User: The target is serine-protein kinase RsbW from Urinicoccus.

Target sequence: MNDFLSLSFPRKKDYIPVARLTTSYLASLKNLDLDTIEDLRMIVTEACNLSYFLQEDQGDISLKISLGKEEITFAISCPYPEKIKEDDGSLMSESIIRSLADDLDYRDSTMLIFKSIYTDQ

Starting nanobody, numbered sequentially: QVKLEESGGGLVQAGGSLRLSCAASGRTDSIFIMGWFRQTPGKERELVAAISLRIGKTHYADSVKGRFTISRDNAKSTVYLQMNSLKPEDTAVYYCAARGIFSDADYWGPGTQVTVSS

Modelled complex:
Amino acid sequence: MNDFLSLSFPRKKDYIPVARLTTSYLASLKNLDLDTIEDLRMIVTEACNLSYFLQEDQGDISLKISLGKEEITFAISCPYPEKIKEDDGSLMSESIIRSLADDLDYRDSTMLIFKSIYTDQ
Amino acid sequence: QVKLEESGGGLVQAGGSLRLSCAASGRTDSIFIMGWFRQTPGKERELVAAISLRIGKTHYADSVKGRFTISRDNAKSTVYLQMNSLKPEDTAVYYCAARGIFSDADYWGPGTQVTVSS
Repeated sequence: MNDFLSLSFPRKKDYIPVARLTTSYLASLKNLDLDTIEDLRMIVTEACNLSYFLQEDQGDISLKISLGKEEITFAISCPYPEKIKEDDGSLMSESIIRSLADDLDYRDSTMLIFKSIYTDQ
Repeated sequence: QVKLEESGGGLVQAGGSLRLSCAASGRTDSIFIMGWFRQTPGKERELVAAISLRIGKTHYADSVKGRFTISRDNAKSTVYLQMNSLKPEDTAVYYCAARGIFSDADYWGPGTQVTVSS
């Protein structure tokens, strides 16, 4: 069973840094190298950007961060993933996630992002 | 805040090479990643290559792996796309793009035309 942290925060840009800081802290608990921490910070930031831009209302962003032995997973609310292609900013965010993460999948109004992690670099 | 200008586009024969440049100016210390997208008329814009400005990590679309190389010159705030073994399918407008370190802004260049003739 993996540890996890669930966040719910307002759909406002001001709260994206909270997700980034939380990710940085959780990564530090896993003794990850600086490059991996920076990758995870960028991944969660861009995931929040997608959730922020793709929702049609002012609803909350729901984010779950799961810590496994060799993998970290982000699950974030993303109800309209088909709209990514219609917005240059969303396309860029998805491209960044795919360039930094190992896998990206969309299920049940949720974006799932998977990143292998190494400890003791 | 950040302005991007592409150069190096043009007409080239299939099998040839071109090198694109994208110079960033303004608050360039505020960007963390730069990349290249391309678009053919009537089609969606697609990622070609991206590079992290902080650590130099690169990513390429499958269609260009082994043929294209993205690189950076930190002193000039410039990224390059070396395009080798060009194919007619590579014909497109190529756009330089960047994202700010707080992900609060996107920057796009005006685009440069690359035309590969058979």

All structures and binding effects here are computed, not measured.

What do I101L and F102Y in the binder's CDR3 do?

Expert: Computed binding goes up. The starting design has no reliable pose, whereas now L101 rests on target M42, and Y102 packs against target R20, R41 and M42 and hydrogen-bonds to E38 and R41. The added hydroxyl may suit these charged neighbors, though either change could be responsible. This variant becomes the reference.

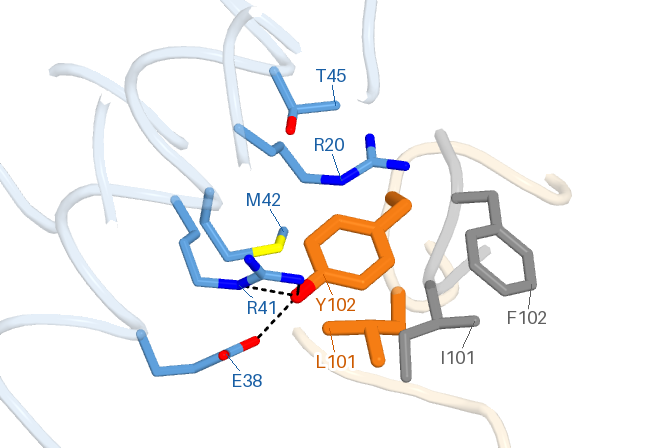
F102Y and I101L near target R20, E38, R41 and M42, with old side chains gray, new ones orange and target residues blue. Each close-up shows one of several predicted models, with close polar atoms joined by dashes; the text goes by what most predictions agree on, which may be fewer bonds.

User: What about R54W in CDR2, with L101V?

Expert: The pair is predicted to be harmful, leaving no dependable pose. Binder R54 forms salt bridges with target D35 and D39, which tryptophan cannot replace, and the shorter valine may not reach target M42. The reference stays.

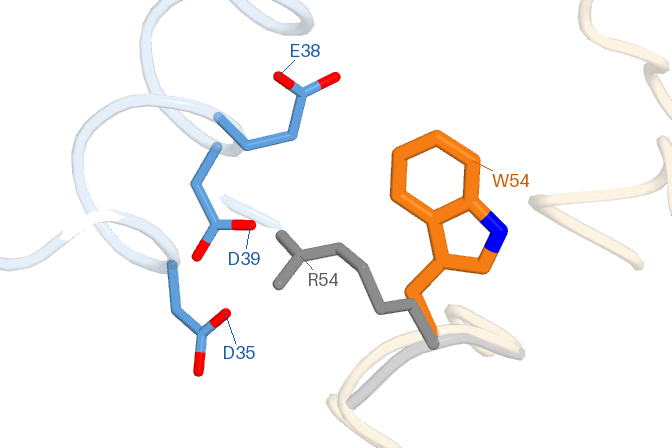
R54W laid onto the earlier pose, beside target D35, E38 and D39.

User: And I33A in CDR1, with S52I in CDR2?

Expert: They are expected to enhance affinity greatly. Binder S52 only grazes target L100, while isoleucine packs against I96, S99 and L100. The smaller A33 still contacts target I96. Covering this largely hydrophobic patch plausibly helps, although the changes are not tested separately. Both are carried forward.

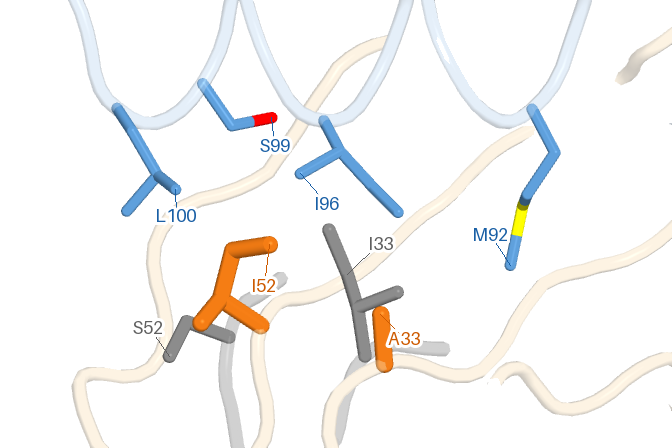
S52I and I33A near target M92, I96, S99 and L100.

User: How does I55S in CDR2 fare?

Expert: It is predicted to stabilize the complex. The isoleucine hardly reaches target D39 and L100, and serine makes no lasting contact. However, binder R54 gains a salt bridge to target E38, and binder K57 gains one to D39, so the smaller residue may let the loop settle against these acids. This is the new reference.

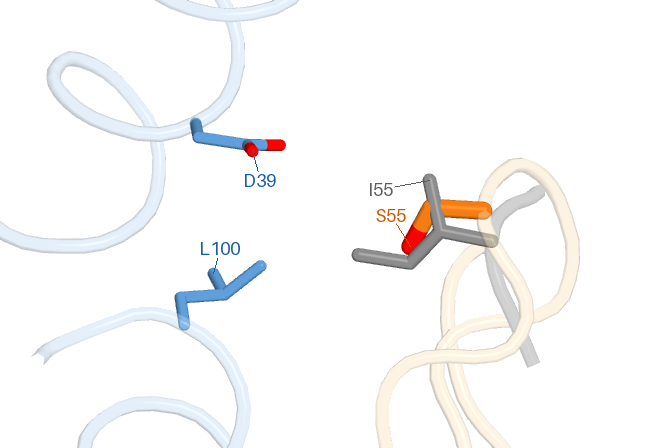
I55S beside target D39 and L100.

User: What does S103T in CDR3 do?

Expert: The prediction is neutral. Both side chains only brush target E46 and N49, so the extra methyl seems to have little to grip. The reference keeps serine.

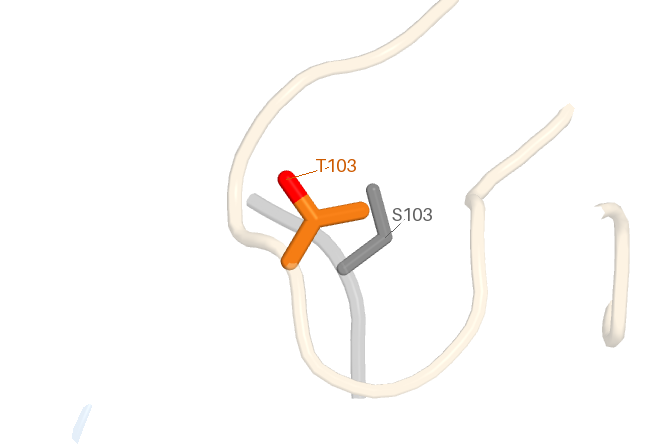
S103T, with no target residue close enough to draw.

User: What about T58N in CDR2, with R99P in CDR3?

Expert: Computed binding goes down. Binder position 58 skims target S99 either way. Binder R99 makes a salt bridge with target E46 and hydrogen bonds to S93 and the G89 backbone, while lying against M92 and I96. Proline keeps only the packing, which likely explains the decline. Neither change is kept.

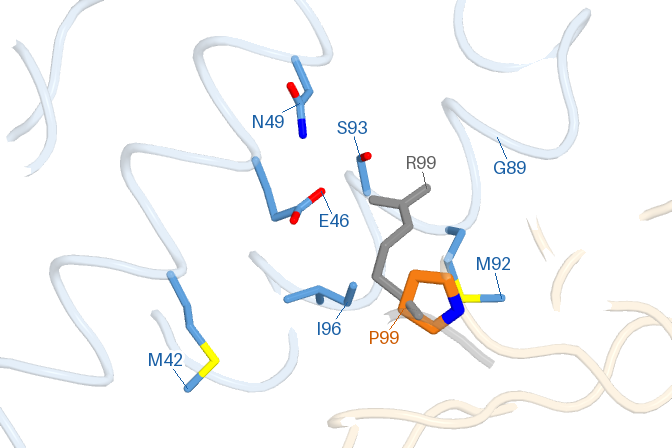
R99P among target E46, G89, M92, S93 and I96.

User: And A33G with S103Y?

Expert: These are predicted to destabilize the complex severely. Glycine gives up alanine's contact with target I96. Tyrosine reaches target I16, but binder R54 loses its salt bridge to target E38. The missing methyl, the bulky ring or both could be at fault, and the reference stands.

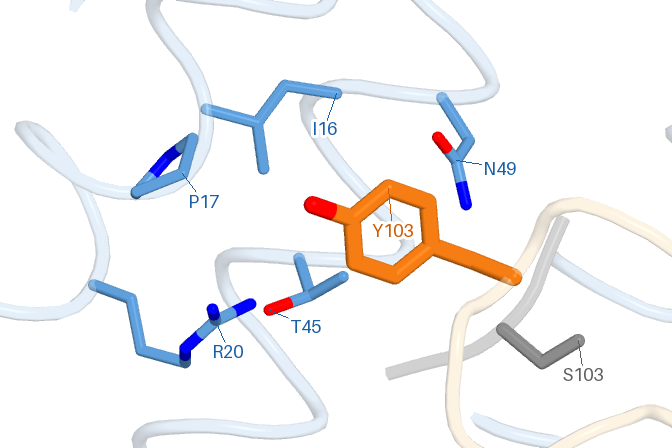
S103Y near target I16, R20 and N49.

User: What happens with T58I and H59F in CDR2?

Expert: They are expected to reduce affinity, so both are dropped. Binder position 58 stays marginal, and phenylalanine lies against target S95, R98 and S99 just as histidine does. The contacts do not explain the loss, though histidine may better suit that polar surface.

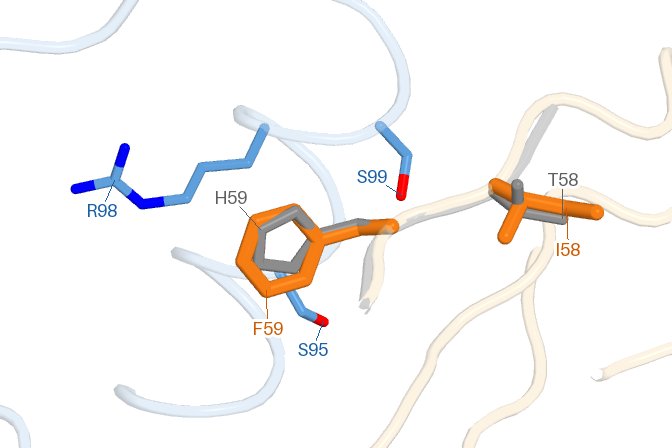
H59F and T58I beside target S95, R98 and S99.

User: How about A98M and Y102V in CDR3?

Expert: The predicted effect is deleterious. Methionine, like alanine, scarcely meets target M92. Valine loses the tyrosine's packing on target R20, R41 and M42 and its hydrogen bond to R41, suggesting that this site needs a larger side chain. The reference is unchanged.

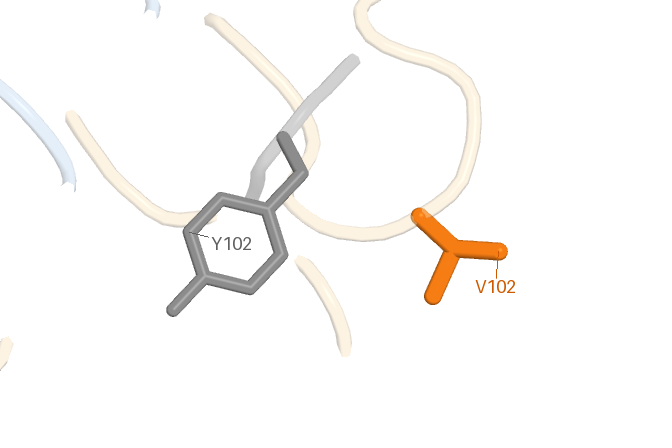
Y102V, with the old binder laid onto the new pose and no target residue close enough to draw.

User: What does R99I do alone?

Expert: Computed binding falls sharply, and no reliable pose remains. Isoleucine is hydrophobic, like target M92 and I96, but cannot reproduce arginine's bonds to target E46, G89 and S93. That polar network appears central, and R99 stays.

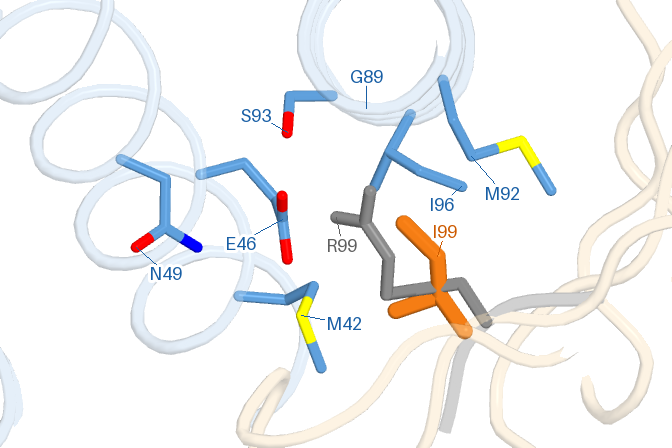
R99I among target E46, G89, M92, S93 and I96.

User: And I52L with R54N?

Expert: This variant is predicted to be very harmful and is set aside. Leucine still packs on target I96 and L100 but loses S99. Asparagine has no stable contact, whereas arginine pairs with target D35, E38 and D39. Removing the positive charge from this acidic patch is probably the larger cost.

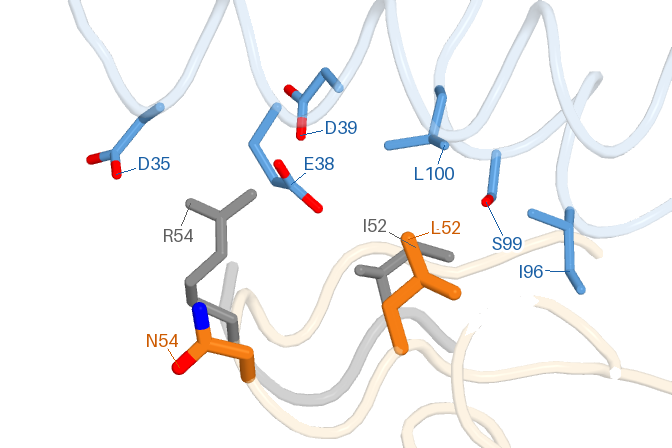
I52L and R54N near target D35, E38, D39, I96, S99 and L100.

User: What about A33N?

Expert: It is expected to reduce affinity. Asparagine still contacts target I96, but binder H59 comes away from target S95. A larger, polar group may fit poorly against the isoleucine, so alanine remains.

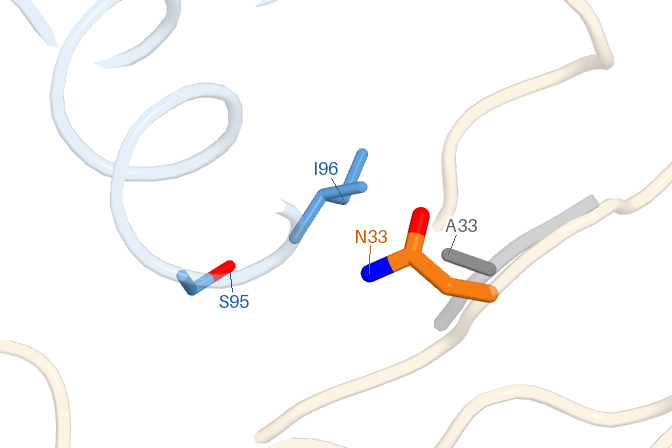
A33N beside target S95 and I96.

User: How do F32G in CDR1 and A105E in CDR3 fare?

Expert: Together they are predicted to be beneficial. Glycine gives up the ring's packing on target M42 and L100, and binder position 105 has no persistent contact before or after. Binder I52 now reaches target M42, and Y102 regains a hydrogen bond to target E38, although binder R54 loses its salt bridge there. Removing the ring may make room for its neighbors, but E105 could also contribute. This becomes the reference.

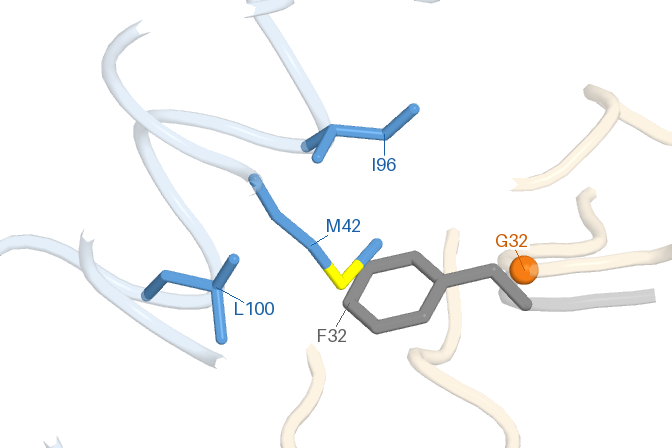
F32G near target M42, I96 and L100.

User: What about R99I with Y102F?

Expert: Computed binding drops steeply, with no trustworthy pose, and the reference holds. Arginine's polar network goes, as does the hydroxyl able to bond with target E38 and R41. R99I already abolishes the pose by itself, so this says little about Y102F.

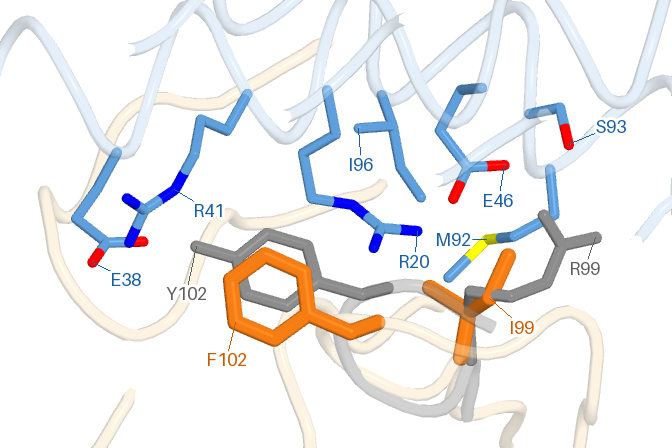
R99I and Y102F near target R20, E38, R41, E46 and S93.

User: And A33H with I52F?

Expert: They are predicted to destabilize the complex strongly. Histidine contacts target S95 as well as I96, but phenylalanine retains only L100, losing target M42, I96 and S99. Binder H59, S103 and D104 also lose contacts, suggesting that the added bulk shifts the binder. Neither is adopted.

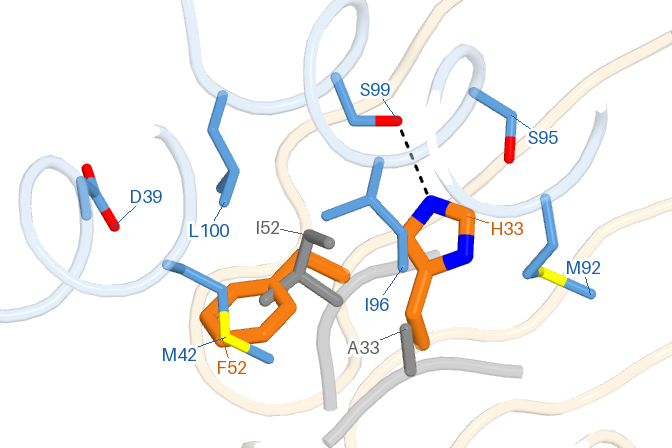
I52F and A33H near target M42, S95, I96, S99 and L100.

User: What does Y102W do?

Expert: It is predicted to be harmless, without a gain. Tryptophan packs against target R20, E38, R41 and M42 but lacks tyrosine's hydrogen bonds. Either the broader ring compensates or packing matters most here. The reference keeps tyrosine.

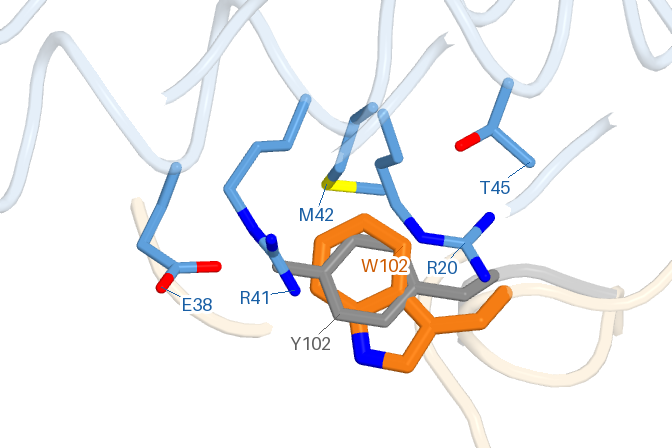
Y102W among target R20, E38, R41 and M42.

User: How about D104E in CDR3?

Expert: Computed binding is essentially unchanged. Both acids form a salt bridge with target K13 and rest against F53, so either length seems to fit. Aspartate stays.

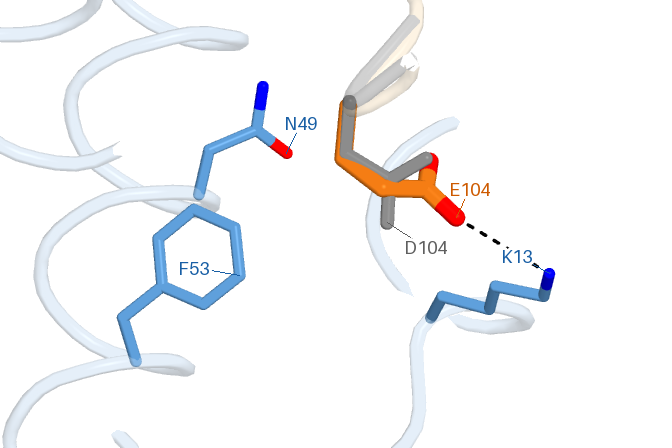
D104E beside target K13, N49 and F53.

User: And G32D with R99H?

Expert: The pair is expected to reduce affinity greatly and is not kept. Aspartate, like glycine, only grazes target M42. Histidine still packs on target M92 and I96 and hydrogen-bonds to E46, but the salt bridge and the bonds to G89 and S93 disappear. Binder Y102 also loses several contacts. Histidine is probably too short and too weakly charged, though D32 may share the blame.

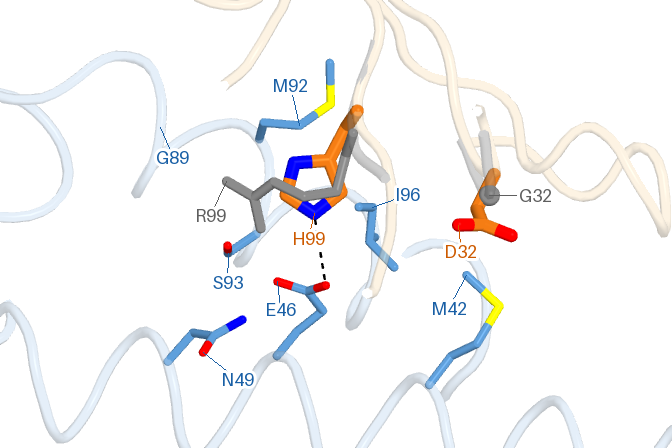
R99H and G32D near target M42, E46, G89, M92, S93 and I96.

User: Which design is best overall, and what does this target want?

Expert: The best carries F32G, I33A, S52I, I55S, I101L, F102Y and A105E. It has a confidently modelled interface and far stronger predicted binding than the start.

Final sequence: QVKLEESGGGLVQAGGSLRLSCAASGRTDSIGAMGWFRQTPGKERELVAAIILRSGKTHYADSVKGRFTISRDNAKSTVYLQMNSLKPEDTAVYYCAARGLYSDEDYWGPGTQVTVSS

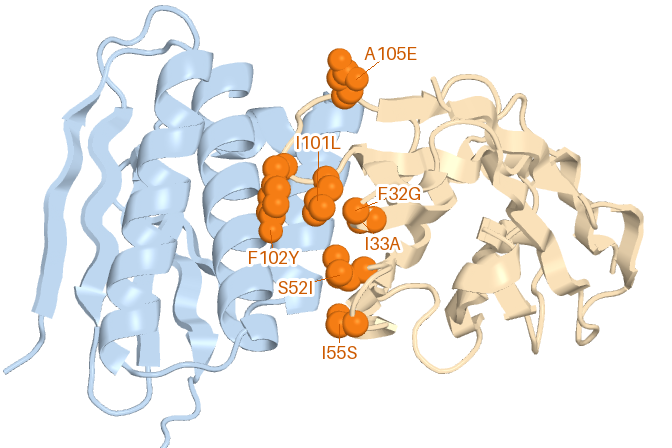
The final complex, with the target pale blue, the binder pale orange and changed side chains as orange spheres.

The predictions favor hydrophobic packing on the target's helices, surrounded by complementary charges. Binder R99 has the clearest support, reaching across target M92 and I96 to bond with E46, G89 and S93. Binder position 102 suits tyrosine or tryptophan against target R20, R41 and M42, while binder I52, A33 and L101 cover target M42, I96 and L100.

Around this core, the predictions favor basic binder residues at 54 and 57 facing target E38 and D39, an acid at 104 facing target K13, and small residues at 55 and probably 32. Binder H59 lies along target S95, R98 and S99. Framework residues F37, R45 and W108 contact target D88, though no variant tests them.

The predictions argue against replacing binder R99 or placing asparagine at 33. On weaker evidence from paired changes, they also disfavor removing the charge at 54, shrinking 102, and adding rings at 33, 52 or 103.